# A two-helix minibinder for a Bacteroidota YdeI/OmpD-associated protein

The starting design was a 67-residue minibinder, two helices joined by a loop, lying across a Bacteroidota protein annotated as Bacteriocin-protection, YdeI or OmpD-Associated.

Target sequence, possibly a single domain of the protein: MDYIVKNEKLVIQHIPGNGAWTYQLIIPNTKDIKGKWGELKVSGTIDDYEIKHKNLGPMKNSDKKMALNSDIRKSINKSGGDVVSVTLFLEKQNKINDTDEILECFRDAEVLEIFDKIDKSEQKLILMNIKKVATEDQKTEKILKAIVKLEKLKT

Starting binder: SRARRRAARRLVRIVRRRYGNLIDYLRNLIEDGDPSADERARLEAQIRALRREERRVIAMVRRVLGA

Folding the sequences together gives this model.
Amino acid sequence: MDYIVKNEKLVIQHIPGNGAWTYQLIIPNTKDIKGKWGELKVSGTIDDYEIKHKNLGPMKNSDKKMALNSDIRKSINKSGGDVVSVTLFLEKQNKINDTDEILECFRDAEVLEIFDKIDKSEQKLILMNIKKVATEDQKTEKILKAIVKLEKLKT
Amino acid sequence: SRARRRAARRLVRIVRRRYGNLIDYLRNLIEDGDPSADERARLEAQIRALRREERRVIAMVRRVLGA
């Protein structure tokens, strides 16, 4: 069990006008946790309220945050400024790393063997170009372009 | 080709998972964050835009790989 906080006393932050983040918890020691939108899932408790499969909000260079909705606040009878005892663990997921995912695409396309035979610096460049893009559509486009390029090298 | 069809099916699964994670994050903000009416509308618009993008990306995979 990989706890990120265990029985940690945290103050409910109230930031008026902050939309979905108006009531939130700042989860200490989470600045360096890496993850894309939707990949950081936690479970545990806030006081006696059970938390299952909730997202941590992505924060660059800051500790992550978790929204605290009215159902939770009502259930524990607390609001902004109040202290809660928080126990959270980061869920271990069936997360396939980006490189393995790309290589499985190459395997299915029957271009993995030729990919493995090209120069290692070129292998690294192909993977870097796919992994560095920010959007899912660009990433998919670069995977497709790599497959087509590698198909041409096979023949 | 059979190889291209296999790769297309895998890529479609990957695309659906990745967009699903993004959409689930926004849904959890709506359910868990107490958004204002304006913020809720913006989040729902983002979800709709992500679904449109997902469809375009899947079509691109099928067009390029012929699946």
């Amino acid at each position: 069990m990989d706890y990120i906080v265990k029985n940690e006393k945290l103050v409910i932050q109230h930031i008026p006008g902050n939309g979905a983040w108006t009531y939130q918890l700042i989860i200490p020691n989470t600045k360096d946790i890496k993850g894309k939108w939707g990949e950081l899932k936690v479970s545990g408790t806030i006081d006696d309220y059970e938390i299952k499969h909730k997202n941590l909000g992505p924060m660059k260079n800051s500790d992550k945050k978790m929204a605290l909705n009215s159902d939770i606040r009502k259930s524990i009878n607390k609001s902004g400024g109040d202290v809660v005892s928080v126990t959270l663990f980061l869920e271990k997921q069936n997360k396939i790393n980006d490189t393995d995912e790309i290589l499985e695409c190459f395997r299915d396309a029957e271009v993995l063997e030729i990919f493995d035979k090209i120069d290692k610096s070129e292998q690294k460049l192909i993977l870097m170009n796919i992994k560095k893009v920010a959007t899912e559509d660009q990433k998919t486009e670069k995977i497709l372009k790599a497959i087509v390029k590698l198909e041409k090298l096979k023949t | 080709s059979r190889a291209r069809r296999r790769a297309a099916r895998r890529l479609v699964r990957i695309v659906r998972r990745r967009y699903g994670n993004l959409i689930d994050y926004l849904r959890n903000l709506i359910e868990d964050g107490d958004p204002s009416a304006d913020e809720r509308a913006r989040l729902e618009a983002q979800i709709r835009a992500l679904r449109r993008e997902e469809r375009r990306v899947i079509a691109m995979v099928r067009r390029v790989l012929g699946a």

The binder's two ends rested on the target's helices, with binder L11, M60, V64 and L65 gathered around target L144 and several binder arginines facing acidic side chains. At the turn, binder D32 and D34 met a polar patch formed by target K54, N69, S70 and R73.

Nothing here was measured experimentally; all structures and effects on binding are computational predictions. A script chose the swaps, making each mutant from the incumbent, the best design up to that point.

## 1. R4E + D34P + L43I

Binder R4 formed a salt bridge with target E151, while D34 hydrogen-bonded to target S70 and paired with R73. Binder L43 only grazed target A20. With all three swapped, predicted binding was much weaker.

Neither E4 nor I43 held a contact, and P34 merely brushed target S70. Losing polar anchors at both ends of the interface probably explained the decline.

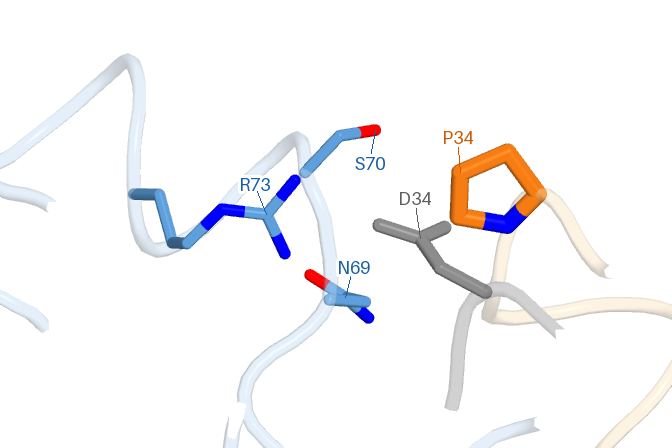
D34P beside target N69, S70 and R73, with the old side chain gray, the new one orange and target residues blue. Dashes in these pictures mark polar contacts in a single prediction; some don't hold up in repeat predictions, and the text doesn't count them.

## 2. R18N + D32E + M60K

Binder R18 paired with target D98, E101 and E136 but lay near the like-charged K139. Binder D32 engaged target K54 and N69, and M60 rested against target T140, E141 and L144. Predicted binding was stronger, and this mutant became the incumbent.

N18 hydrogen-bonded to target E136, and E32 kept its predecessor's partners. K60 formed salt bridges with target D137 and E141 while still touching L144. Lysine's hydrocarbon stem and charged tip plausibly suited this acid-rimmed hydrophobic patch, although its contribution was not isolated.

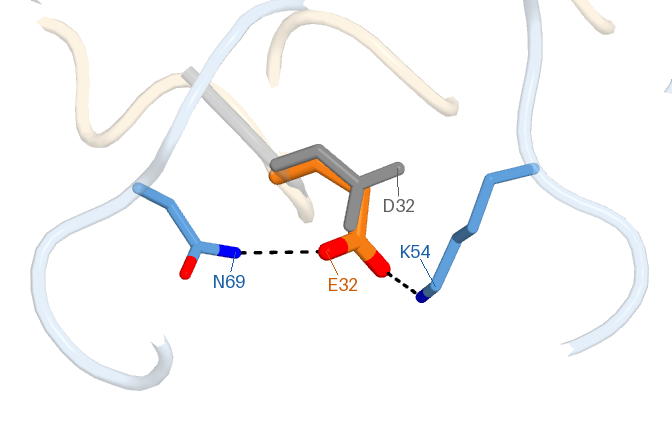
D32E with target K54 and N69.

## 3. Y25G + N28D

Binder Y25 lay across target W21, W37, G38 and N55, and N28 also touched target N55. The two swaps made predicted binding stronger and were carried forward.

G25 made a backbone hydrogen bond to target W37, while D28 paired with target K41 and hydrogen-bonded to N55. Removing the ring may have allowed a closer polar fit, or the new charge pair may have outweighed the lost packing.

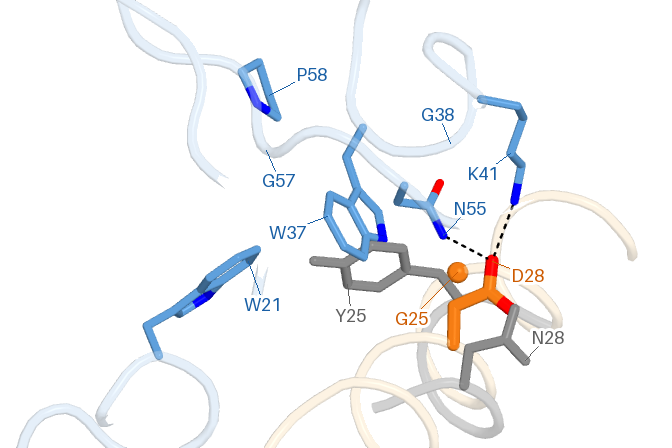
Y25G + N28D among target W21, W37, G38, K41 and N55.

## 4. R4K + L11F + V64P

Binder R4 paired with target E151, L11 nestled against target T140, I143 and L144, and V64 touched target L144. This mutant showed much weaker predicted binding.

K4 scarcely reached its partner. F11 spread to target C105 and I147 but left T140, while P64 still met target L144. The ring may have fitted poorly, and proline, lacking a backbone amide hydrogen, may have disturbed the second helix.

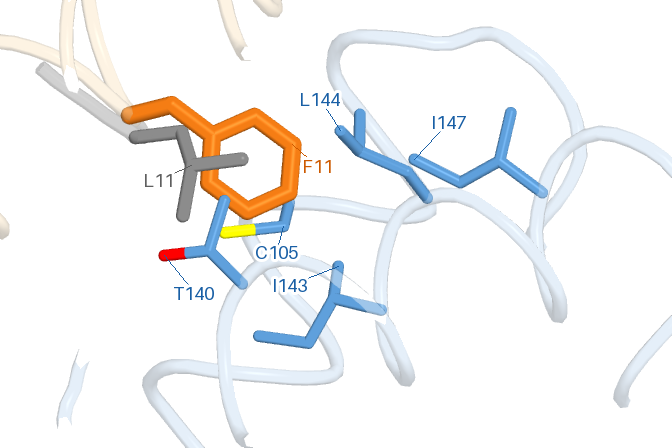
L11F with target C105, T140, I143, L144 and I147.

## 5. L29V + L65E

Binder L29 leaned on target W21 and W37, and L65 on target L144. Replacing both leucines left predicted binding much weaker.

The shorter V29 retained only target W37, and E65 found no stable partner. Lost hydrophobic cover was a likely cause, since glutamate is a poor substitute for leucine against a nonpolar surface.

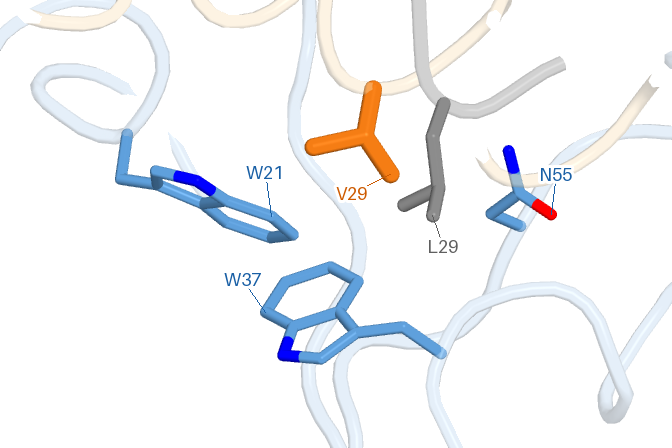
L29V near target W21, W37 and N55.

## 6. L29Y + D34W + E39R

Binder L29 touched target W21 and W37, D34 tied the loop to target A20, N69, S70 and R73, and E39 rested on target G19. Predicted binding came out weaker.

Y29 kept only target W37, W34 skimmed target G19 and A20, and R39 made no lasting contact. Aromatic bulk apparently could not replace the aspartate's hydrogen bonds and salt bridge.

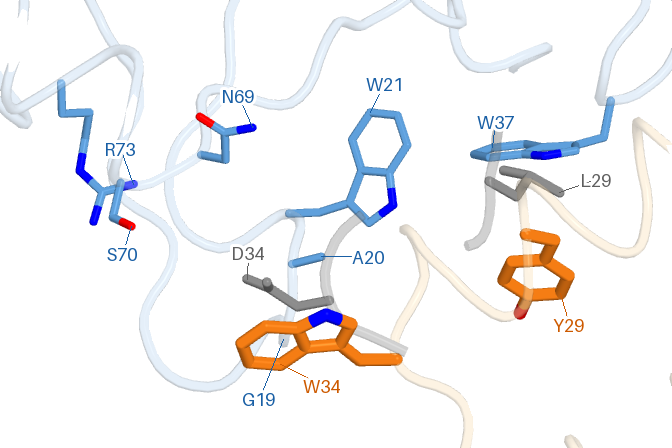
D34W + L29Y with target G19, A20, W21, W37, N69, S70 and R73.

## 7. A3M + D34N

Binder A3 sat against target A109 and E110, while D34 held the loop network, including the salt bridge to target R73. The result was much weaker predicted binding.

M3 touched only target E110, and N34 had no persistent contact. Asparagine is close to aspartate in shape but neutral, suggesting that the network depended on charge, though the methionine may have added to the loss.

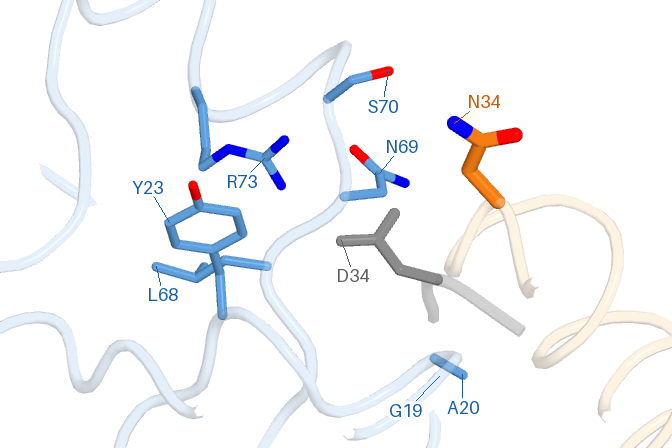
D34N beside target A20, N69, S70 and R73.

## 8. R6M + E31Q + E39A

Binder R6 hydrogen-bonded to the backbone of target D108 and paired with E110. The backbone of binder E31 bonded to target N69, and E39 touched target G19. Predicted binding was weaker than the incumbent's.

Q31 preserved the backbone bond, but M6 and A39 hardly reached the target. Methionine offers neither arginine's charge nor its side-chain hydrogen-bond donors, which probably mattered on this acidic surface.

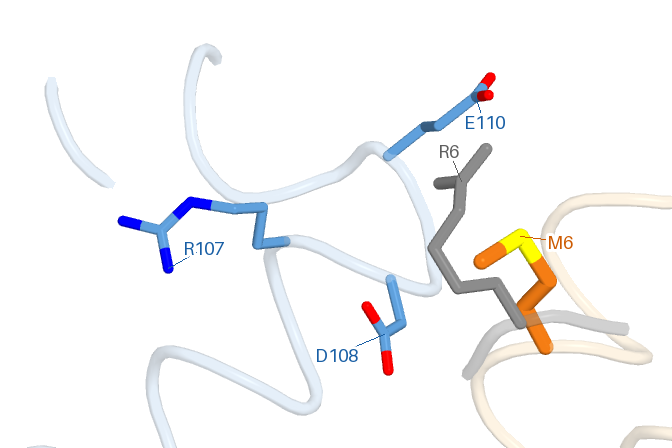
R6M with target R107, D108 and E110.

## 9. D28N + E32D + K60M

Binder D28 engaged target K41 and N55, E32 met target K54 and N55, and K60 bridged target D137 and E141. Restoring the three starting residues gave weaker predicted binding.

N28 simply touched target N55, and M60 settled on target T140, E141 and L144. D32 paired with target K54, but this seemingly did not repay the salt bridges surrendered at the other two positions.

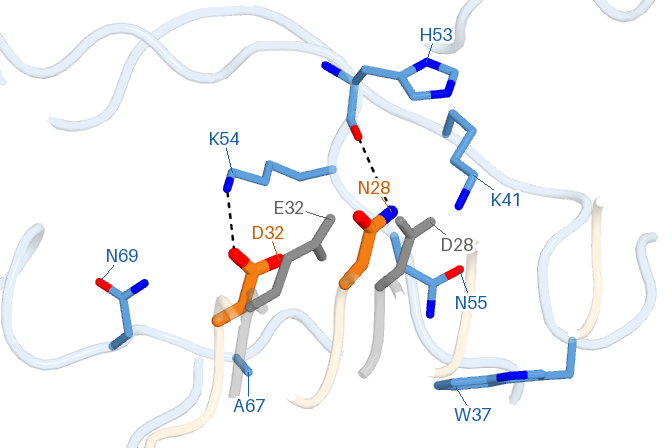
E32D + D28N among target K41, K54, N55 and N69.

## 10. R4Y + R6L + G33R

Binder R4 and R6 paired with target E151 and E110, respectively, and G33 lay lightly against target A20, A67 and N69. After the swaps, predicted binding was much weaker.

Y4 met target A109 and I147, R33 met target A20 and W21, and L6 only grazed target D108. Both salt bridges vanished, as did three hydrogen bonds around the turn, perhaps because the loop relied on glycine's flexibility.

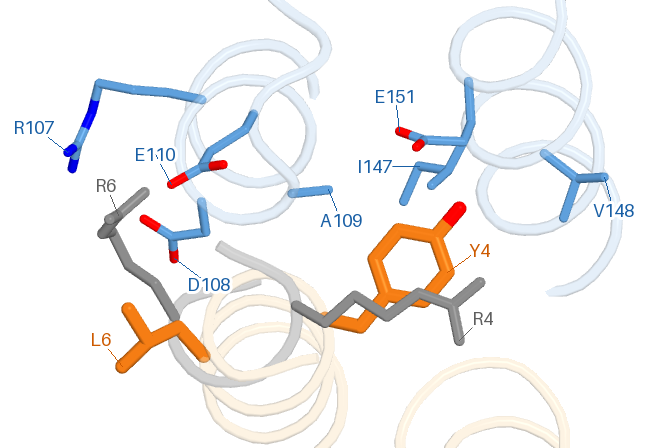
R4Y + R6L with target D108, A109, E110, I147 and E151.

## 11. R10Q + D34Q + E39R

Binder R10 lay along target E104 and C105 and paired with D108. Binder D34 anchored the loop at target S70 and R73, and E39 touched target G19. Much weaker predicted binding followed.

Both glutamines made only glancing contacts, and R39 held none. Removing charge pairs from two separate patches was the likeliest explanation.

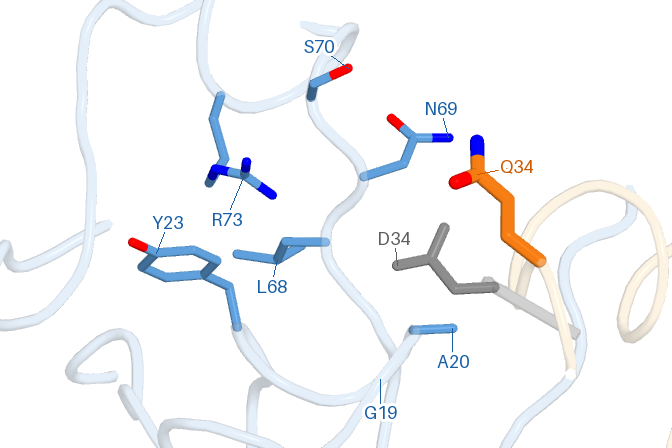
D34Q near target A20, N69, S70 and R73.

## 12. L11T + E53Y

Binder L11 fitted against target T140, I143 and L144, whereas E53 sat near the like-charged target D137. For this pair of swaps, predicted binding was weaker.

T11 just brushed target C105 and T140, and Y53 had no regular partner. Any relief from repulsion was probably outweighed by placing a small, polar residue at a hydrophobic site.

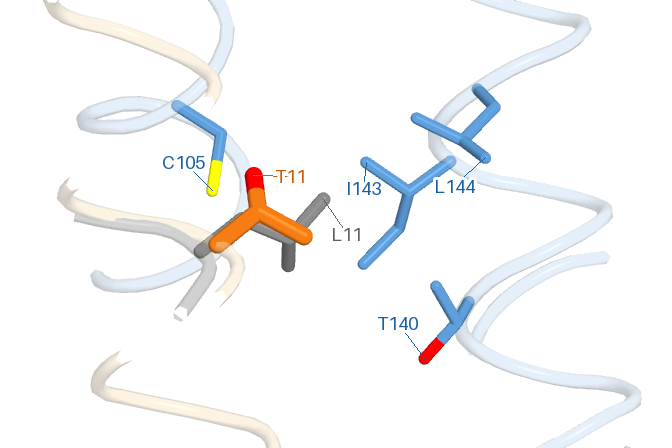
L11T with target C105, T140, I143 and L144.

## 13. R4H + L29K

Binder R4 formed its salt bridge with target E151, and L29 contacted target W21 and W37. Predicted binding became stronger, making this mutant the incumbent.

H4 lay against target E151 and hydrogen-bonded to it, while K29 kept target W37. Binder D34 also gained a hydrogen bond to target S70. Lysine can sit favorably on an aromatic ring, but these modest changes did not clearly explain the gain.

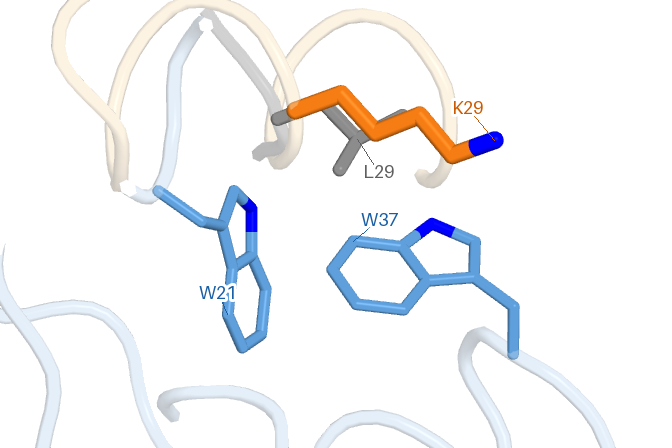
L29K beside target W21 and W37.

## 14. G25I + K60M

Binder G25 bonded through its backbone to target W37, and K60 paired with target D137 and E141. Installing two hydrophobic side chains made predicted binding weaker.

I25 kept the bond and added packing against target W37, while M60 touched target T140, E141 and L144 without salt bridges. As in mutant 9, losing the lysine's charge was a plausible cost, though isoleucine could have shared responsibility.

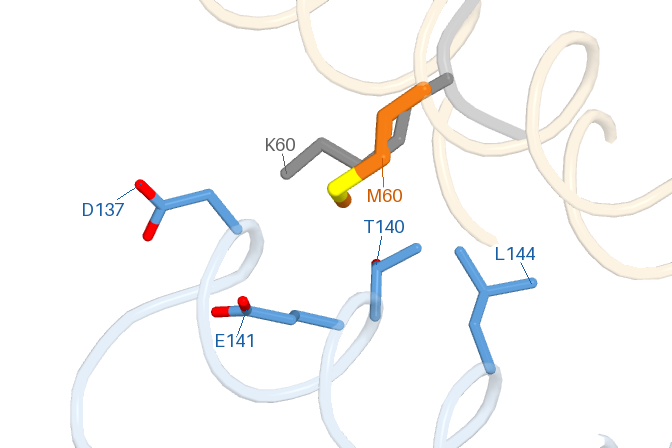
K60M with target D137, T140, E141 and L144.

## 15. A7Y + L65W

Binder A7 sat against target D108 and A109, and L65 against target L144. With aromatic residues at both positions, predicted binding was much weaker.

Y7 extended to target L144 and I147, and W65 to target V148. However, binder H4 lost target E151, and binder L11 lost target T140, suggesting that the rings shifted the first helix from its seat.

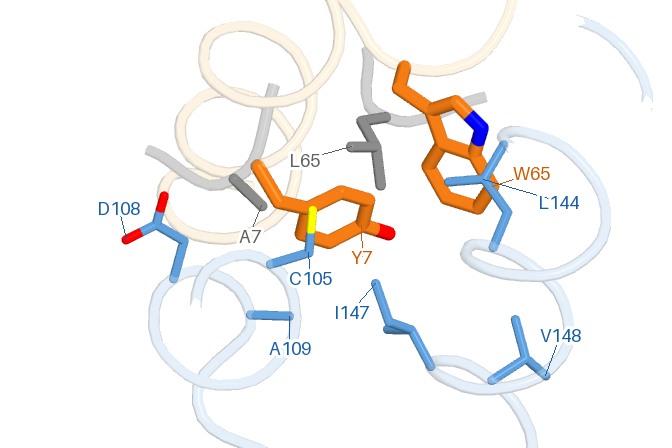
A7Y + L65W among target D108, A109, L144, I147 and V148.

## 16. H4R + N18R + E32D

Binder H4, N18 and E32 hydrogen-bonded to target E151, E136 and N55, respectively. Returning all three to their starting identities left predicted binding about the same, and the incumbent stayed.

Both arginines recovered their salt bridges, and D32 bonded to target N55 and N69. Either set seemed adequate, hinting that M60K and L29K had driven the gains in mutants 2 and 13, although opposing effects could have cancelled here.

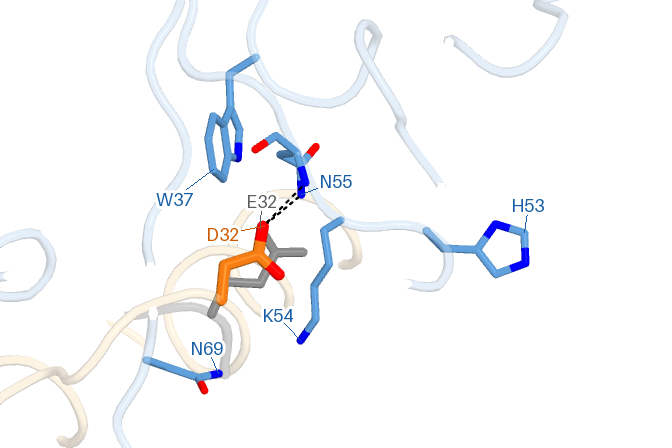
E32D with target W37, H53, K54, N55 and N69.

## 17. L11E + E53Y

Binder L11 occupied the patch formed by target T140, I143 and L144, and E53 lay near target D137. Predicted binding proved much weaker.

The mutant could not be placed reliably on the target, so its contacts were unknown. Mutant 12 had included E53Y with a smaller loss, pointing to the cost of burying a charge at binder position 11.

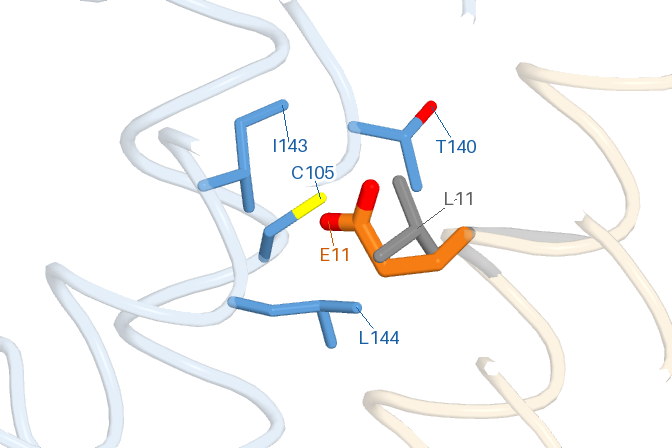
L11E, overlaid on the incumbent's pose, with target C105, T140, I143 and L144.

## 18. L11Y + L65K

Binder L11 and L65 both touched target L144, with L11 also meeting target T140 and I143. These swaps produced much weaker predicted binding.

Y11 contacted target C105 and I143, K65 had no steady partner, and binder K60 slipped off target L144. Three binder positions thus abandoned the same leucine, probably loosening the hydrophobic center of the interface.

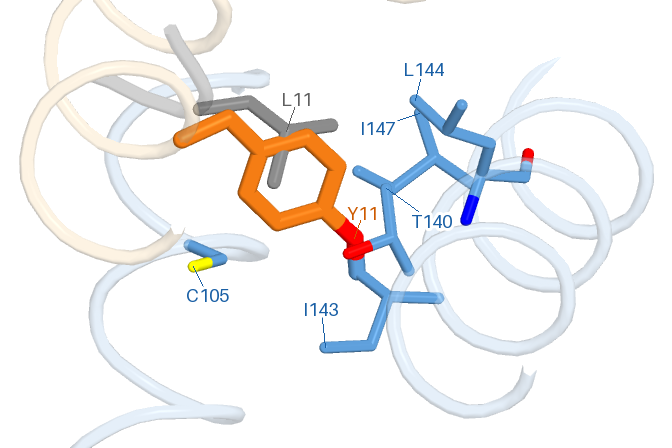
L11Y with target C105, T140, I143, L144 and I147.

## The final design and the target's preferences

Mutant 13 was the best overall, carrying R4H + R18N + Y25G + N28D + L29K + D32E + M60K. Its predicted binding was much stronger than the starting design's, and its interface was modelled with confidence.

Final binder: SRAHRRAARRLVRIVRRNYGNLIDGLRDKIEEGDPSADERARLEAQIRALRREERRVIAKVRRVLGA

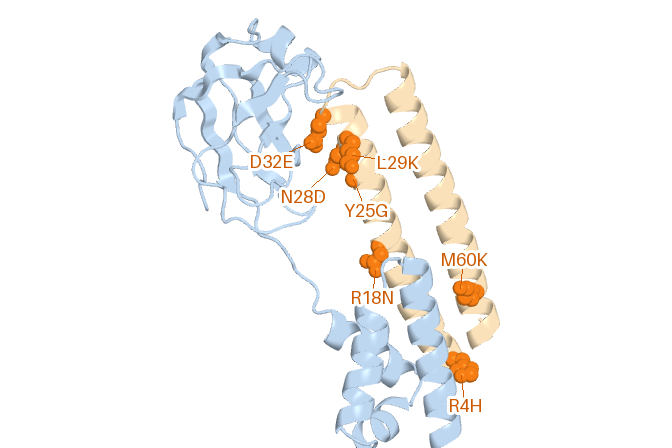
The final complex, with the target pale blue, the binder pale orange and side chains that differ from the start as orange spheres.

Because swaps always came in groups, preferences at single positions remained inferences. Around target L144, the predictions favored aliphatic side chains at binder L11, V64 and L65, with a small A7 nearby. On the surrounding acidic surface they favored positive charges at binder R6, R10 and K60. Binder positions 4, 18 and 32 appeared more tolerant, accepting histidine or arginine, asparagine or arginine, and either acid, respectively.

Near the turn, the predictions favored aspartate at binder position 34, facing target S70 and R73; every mutant that replaced it had weaker predicted binding. They also favored binder D28 opposite target K41, binder G25 and K29 beside target W37, and glycine at binder position 33. They argued against neutralizing the charged anchors, putting proline in the second helix, or bringing polar residues or large rings into binder positions 7, 11 and 65.